# Substitutions in a minibinder against a PepSY domain-containing protein

The target is a PepSY domain-containing protein from an Ignavibacteria bacterium.

Target sequence: MNSFFATFVVALFLFHQPLNAHLSSGHFLTDSTQSHLTSSSDNEITEAISITSLALEGKIIKAEKKFAKERTFWEVEVISPTGSTVELQVSTEEDKILAIIAEEGPFDYELIVADALKKFSEVRAQAESVSASKVLKWKLVESKSGMQYHFWMFTKGGAAQLKIDAVTGERIMKKSAKKKK

Starting binder sequence: QREVVKFTPAQLDMNVALGRFLRKVLKIRKKYGNSKKAKRKIRKLLRKFEKKFKKVPGFEDIKKYVQNKYLN

Here is the predicted structure of the unmutated complex.
Amino acid sequence: MNSFFATFVVALFLFHQPLNAHLSSGHFLTDSTQSHLTSSSDNEITEAISITSLALEGKIIKAEKKFAKERTFWEVEVISPTGSTVELQVSTEEDKILAIIAEEGPFDYELIVADALKKFSEVRAQAESVSASKVLKWKLVESKSGMQYHFWMFTKGGAAQLKIDAVTGERIMKKSAKKKK
Amino acid sequence: QREVVKFTPAQLDMNVALGRFLRKVLKIRKKYGNSKKAKRKIRKLLRKFEKKFKKVPGFEDIKKYVQNKYLN
Repeated sequence: MNSFFATFVVALFLFHQPLNAHLSSGHFLTDSTQSHLTSSSDNEITEAISITSLALEGKIIKAEKKFAKERTFWEVEVISPTGSTVELQVSTEEDKILAIIAEEGPFDYELIVADALKKFSEVRAQAESVSASKVLKWKLVESKSGMQYHFWMFTKGGAAQLKIDAVTGERIMKKSAKKKK
Repeated sequence: QREVVKFTPAQLDMNVALGRFLRKVLKIRKKYGNSKKAKRKIRKLLRKFEKKFKKVPGFEDIKKYVQNKYLN
């Protein structure tokens, strides 16, 4: 169980009064602008950087806090050792990686996301073998059925997308083409 | 409500080193669990990291993060 849950409970009690914003941002510290940014955003960004830096070796050049669909996450940009940009979407509240997005290669790296997930290098090799093509871009995303690797490549038959279940390594052959006529 | 955070060159170097440090911590935890021996080894690594980066903005937050997650 994550210990930051106790911090969340304390914040709920403080929400009961309008003065809570003043108390949390200005408690005895005279420079509330600096102390507010230092105490709250630096802690969250430090967690996001730590999760990201463990997951992927590279230079973290930018981080931006986002809120979407009742979910807060950090969008963190990393330059890989071979010079490609990788975006990680990191939830500090859930202490996990929600998504990884790589729009351009090279993809000569490895990731440490979760023990239950197949390794990116292995799944990428599988995708390239199945398609007889090089991966042009990839994502790791959360879907309703779980985490999936999505690969885009140019095959002999044209541009294609392969989806692979990140836990099982099984291909998800969905083209939304139910009519083959 | 949201801010884009960019990093100084010193912070970029610190963040790369942090990743290498954390991977060593994971190896120690795999081998020794949450034992007293594991914590001593992690503290030794943290001191080496501190000597390099103690003057870099954000180091103290990283130190607290490591202490809370791996040493408490």

Every structure and every change in binding here is a computed prediction, not a laboratory observation.

Round 1. We begin with tyrosine in place of Lys6, a residue on the binder's strand that only grazes the target's Ile61. The predicted effect is that binding gets stronger, so Tyr6 enters the baseline, our best design so far. The new ring rests against the target's Lys62. It probably offers that lysine's hydrocarbon stem a broad surface while removing a nearby positive charge.

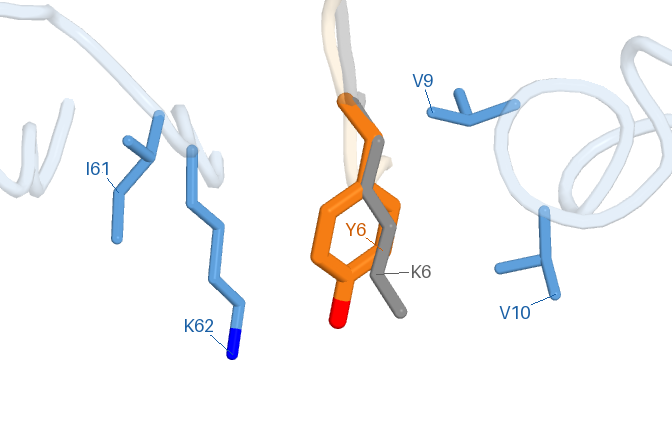
Tyrosine in place of Lys6, with the old side chain gray, the new one orange and target residues, including Ile61 and Lys62, blue. Here and below, any dashes link polar atoms that lie close in one sampled model; the description keeps to bonds found in a majority of the models.

Round 2. Now take threonine in place of Arg23, on the binder's first helix. The arginine hydrogen-bonds to the target's backbone at Ser53 and Leu54, and lies against Leu54 and Ile112. This variant is predicted to bind far less strongly than the baseline, so arginine stays. Threonine hardly reaches the target's Leu54, and the binder shifts. It seems too short to supply those hydrogen bonds.

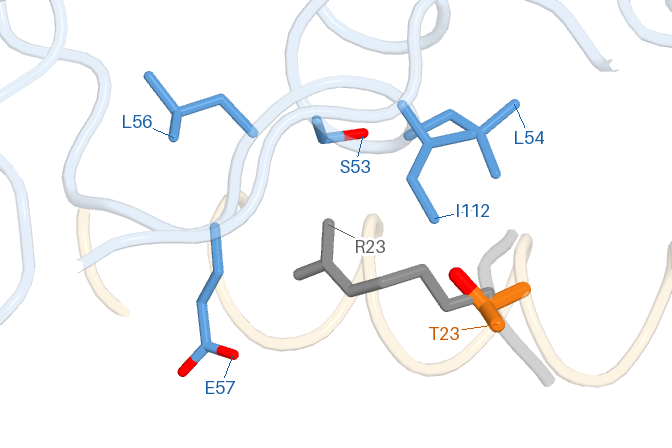
Threonine in place of Arg23, with the target's Ser53, Leu54 and Ile112.

Round 3. On the same helix, we have phenylalanine in place of Asn15, which touches the target's Ile49. This binder is modelled as binding more strongly than the baseline, and Phe15 is carried forward. The ring meets both Ile49 and Ile60 of the target, a greasy pair that plausibly suits it better than a polar amide. The binder also resettles: its Phe7 gains contact with target Ile45 and a backbone hydrogen bond to Ile61, its Leu12 reaches target Lys59, and its Val4 leaves target Lys62.

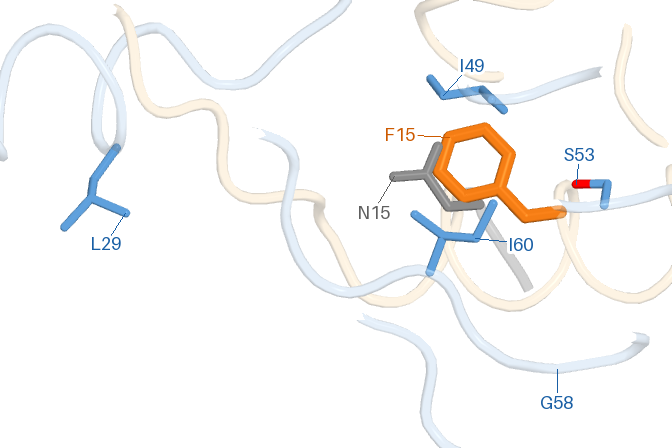
Phenylalanine in place of Asn15, with the target's Ile49, Ser53 and Ile60.

Round 4. Consider serine in place of Gln1, at the binder's tip, which touches the target's His22. The computed outcome for engagement of the target is essentially no change, and we keep glutamine. Serine finds no lasting partner. The binder's Glu3 loses a backbone hydrogen bond to target Lys65, while its Val4 regains target Lys62. The tip's contact appears to matter little.

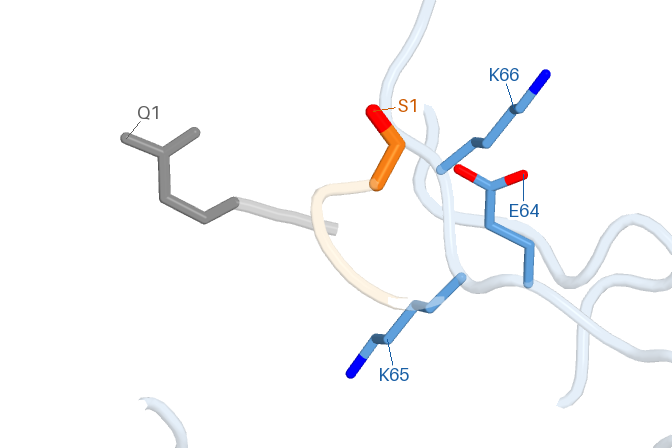
Serine in place of Gln1, with the target's Glu64, Lys65 and Lys66.

Round 5. Two substitutions come together: histidine in place of Arg23 and threonine in place of Tyr65. In this baseline, the arginine hydrogen-bonds to the target's backbone at Leu54 and Ala55 and touches Leu54 and Ile112. The tyrosine, on the third helix, lies against target Glu47 and Ser50. Versus the baseline, the pair is predicted to bind far worse, and both are dropped. In the shifted complex, histidine keeps the bond to target Leu54 and contact with Ile112, while threonine only skims target Thr46 and Ser50. Shorter side chains may cost contact at both sites, but we cannot divide the blame.

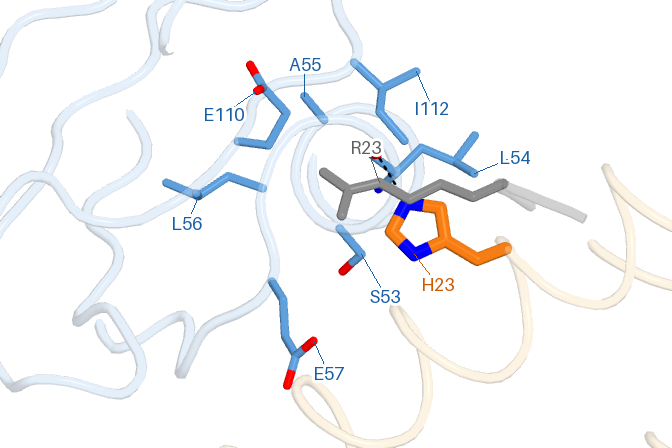
Histidine in place of Arg23, with the target's Leu54, Ala55 and Ile112.

Round 6. Here we have aspartate in place of Arg2 and glutamate in place of Arg20. The first arginine, in the opening loop, brushes the target's Glu64, Lys65 and Lys66; the second, on the first helix, forms a salt bridge with target Glu57. Together the substitutions have almost no effect on predicted binding, and the baseline stands. Aspartate holds no steady contact, and glutamate sits near the like-charged Glu57. The binder's Glu3 also loses its backbone bond to target Lys65, and its Val16 leaves target Gly58. Perhaps water screens these charges enough that they count for little.

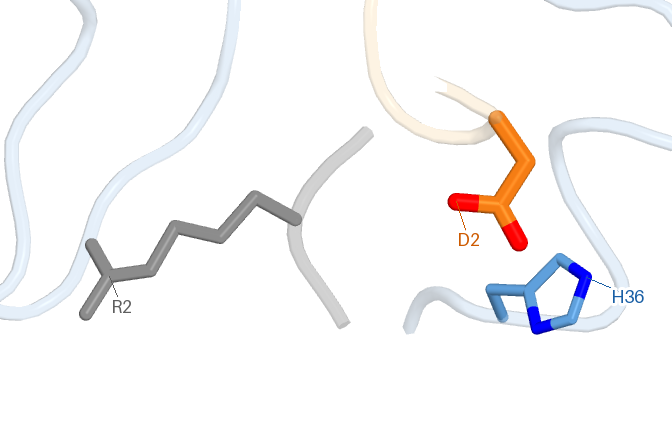
Aspartate in place of Arg2, with the target's His36.

Round 7. Next is arginine in place of Leu18, a first-helix residue resting against the target's Ser53. The expected effect is that binding gets much weaker, so leucine remains. No reliable bound arrangement emerges, which leaves us no new contacts to read. One possibility is that a long, charged side chain cannot be accommodated where leucine meets the target's helix.

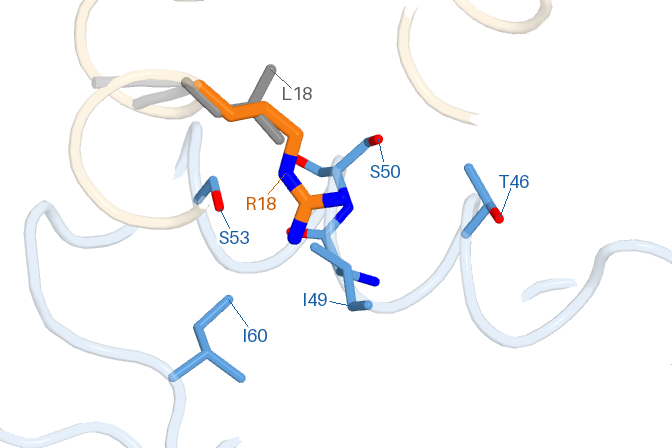
Arginine in place of Leu18, overlaid on the baseline's pose, with the target's Ile49, Ser50 and Ser53.

Round 8. Back on the strand, take arginine in place of Val5, which touches the target's His36 and Ile45 and shares a backbone hydrogen bond with Ala63. The variant is computed to bind about as strongly as the baseline and is not adopted. Arginine keeps the Ile45 and Ala63 interactions and adds a salt bridge to target Asp42. As the binder moves, its Val4 reaches target Lys62, but its Phe7 loses the backbone bond to target Ile61 and its Val16 leaves target Gly58. Gains and losses may cancel.

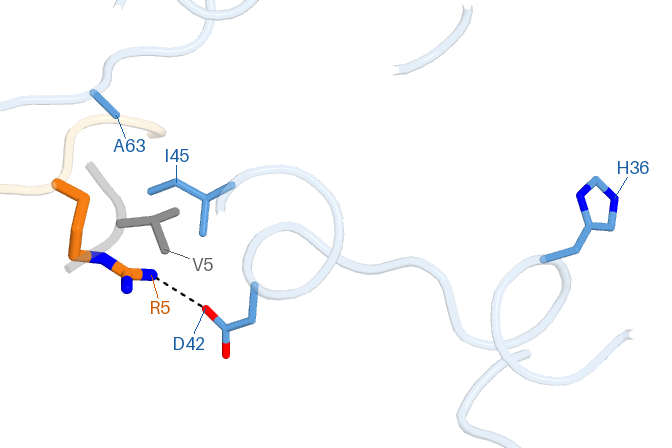
Arginine in place of Val5, with the target's Asp42, Ile45 and Ala63.

Round 9. Now we pair leucine in place of Phe7 with arginine in place of Lys30. The strand's phenylalanine nestles among the target's Ile45, Ile49 and Ile60 through Ala63, with a backbone bond to Ile61. The lysine, on the first helix, forms a salt bridge with target Asp115. This binder is predicted to bind far more weakly than the baseline, and neither substitution survives. Arginine preserves the bridge, but leucine merely grazes target Leu37. The binder shifts, its Tyr6 and Leu12 losing contacts as its Arg2 and Leu26 gain others. Losing the ring is the likelier cause, though it is not tested alone.

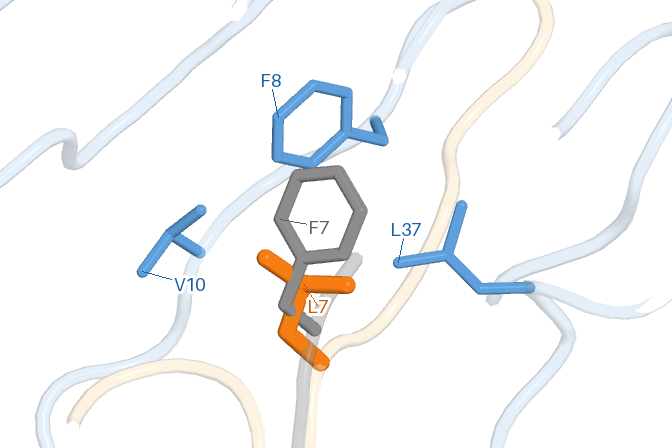
Leucine in place of Phe7, with the target's Phe8, Val10 and Leu37.

Round 10. On the first helix come isoleucine in place of Leu12 and isoleucine in place of Val16. The leucine touches the target's Lys59 and Ile61, and the valine its Glu57, Gly58 and Lys59. The modelled outcome for engagement is an improvement, and both join the baseline. With the binder repositioned, Ile12 keeps the same partners, while Ile16 touches only target Gly58. A better fit of shape is possible, but the contacts neither explain the gain nor single out one substitution.

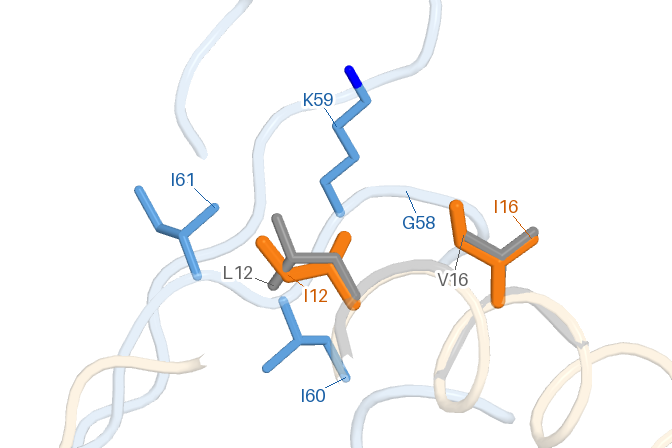
Isoleucines in place of Leu12 and Val16, with the target's Gly58, Lys59, Ile60 and Ile61.

Round 11. Consider tyrosine in place of Phe59, a third-helix residue with no stable target contact. Versus the baseline, it is expected to bind about equally well, so phenylalanine stays. Tyrosine also finds no partner, which may explain the indifference, although the binder moves and its Phe7 loses contact with target Ile45.

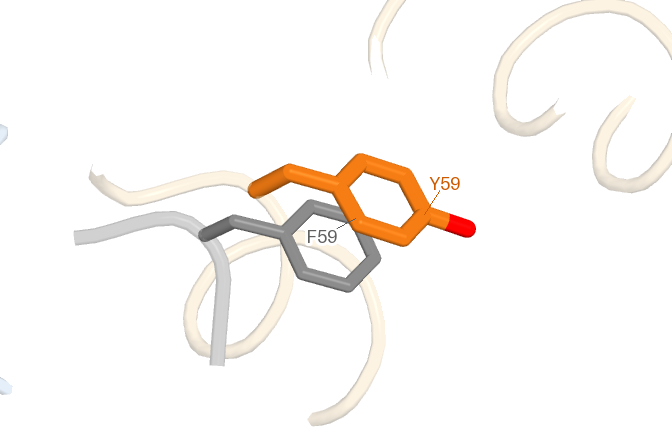
Tyrosine in place of Phe59, with no target residue near enough to draw.

Round 12. Take histidine in place of Leu22, which leans from the first helix onto the target's Ser50 and Leu54. The substitution has no appreciable effect on predicted binding and is left behind. Histidine touches the same two residues, suggesting that this partly polar spot accepts either side chain.

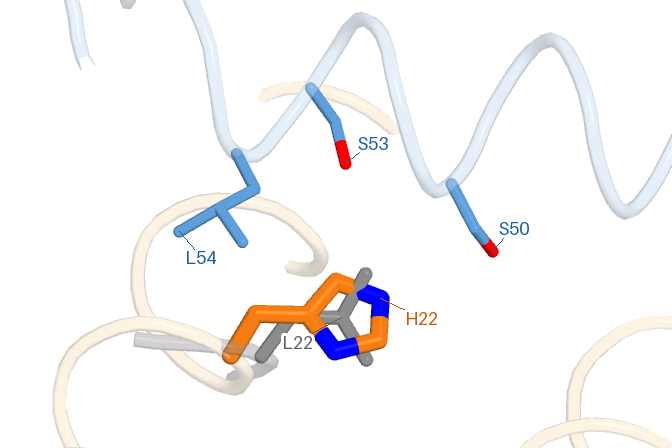
Histidine in place of Leu22, with the target's Ser50, Ser53 and Leu54.

Round 13. We return to the strand for isoleucine in place of Val5, which now touches target Ile45 and bonds to the backbone of Ala63. The computed effect is that binding gets neither stronger nor weaker, and valine is retained. Isoleucine keeps both interactions and also reaches target Trp74. Valine, arginine and isoleucine all preserve the backbone bond and the Ile45 contact, which may be all this position needs.

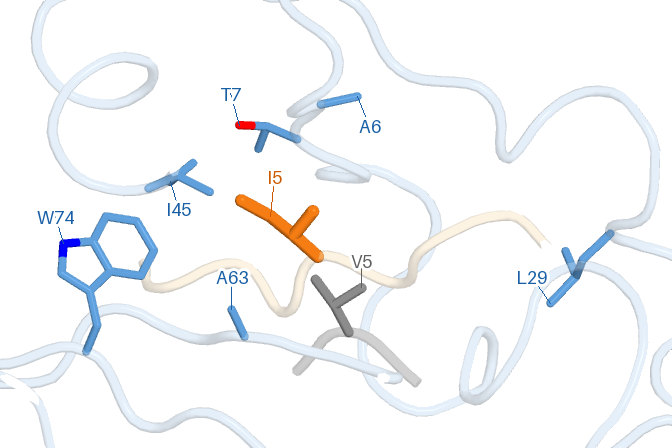
Isoleucine in place of Val5, with the target's Ile45, Ala63 and Trp74.

Round 14. Here is asparagine in place of Asp61, a third-helix residue that touches the target's Thr46 and sits near its similarly charged Asp42. The variant is predicted to bind about as strongly as the baseline, which is unchanged. The binder shifts, and asparagine keeps the Thr46 contact without the like-charge pairing. Presumably that repulsion costs little.

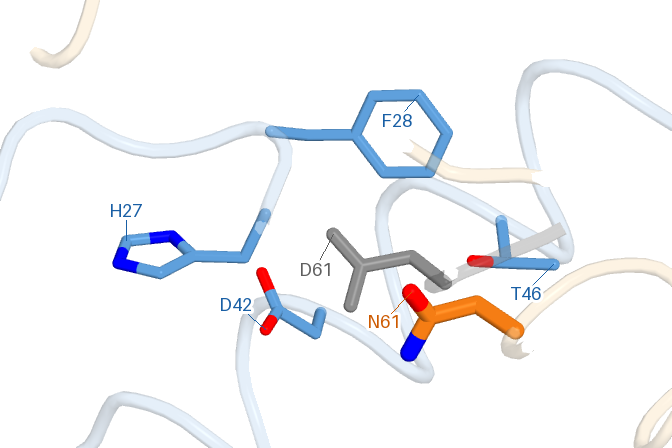
Asparagine in place of Asp61, with the target's Asp42 and Thr46.

Round 15. Now consider isoleucine in place of Met14, a first-helix residue without a steady partner on the target. This binder is modelled as binding more weakly than the baseline, so methionine stays. The binder shifts, but isoleucine has no steady partner either, so contacts do not explain the loss. Branching close to the backbone might disturb the helix at this particular site.

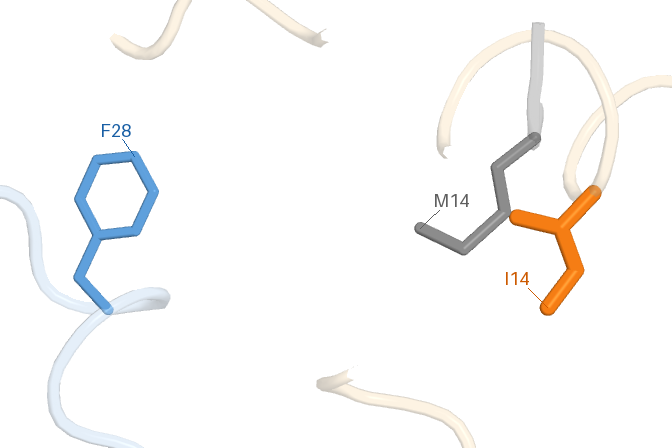
Isoleucine in place of Met14, with the target's Phe28.

The best design overall is the baseline from round 10, carrying Tyr6, Ile12, Phe15 and Ile16. It is predicted to bind far better than the starting binder, and its interface is modelled with confidence.

Final binder sequence: QREVVYFTPAQIDMFIALGRFLRKVLKIRKKYGNSKKAKRKIRKLLRKFEKKFKKVPGFEDIKKYVQNKYLN

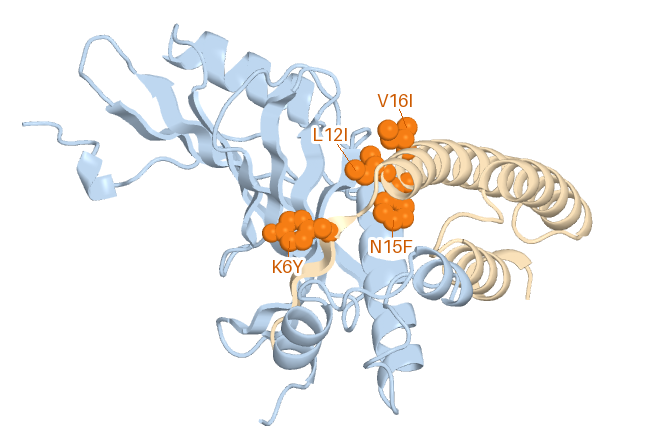
The whole final complex, with the target pale blue, the binder pale orange and the side chains that differ from the start as orange spheres.

So what does this target want? The predictions favor a binder strand that pairs with the target's backbone at Ile61, Ala63 and Lys65, with tyrosine at binder position 6 against target Lys62. They favor aromatic rings over the target's isoleucine patch, at binder position 15 and probably 7. Along the first helix, they favor leucine at 18, arginine at 23 to reach the target's backbone, and isoleucines at 12 and 16, judged as a pair. The binder's Tyr65 is worth keeping, though its role is not isolated.

Binder positions 1, 5, 22, 59 and 61 tolerate the substitutions tried, as do 2 and 20 together, so shape and backbone hydrogen bonds seem to outweigh salt bridges. The predictions argue against arginine at 18, a short side chain at 23, isoleucine at 14 and, more tentatively, giving up the rings at 7 and 65.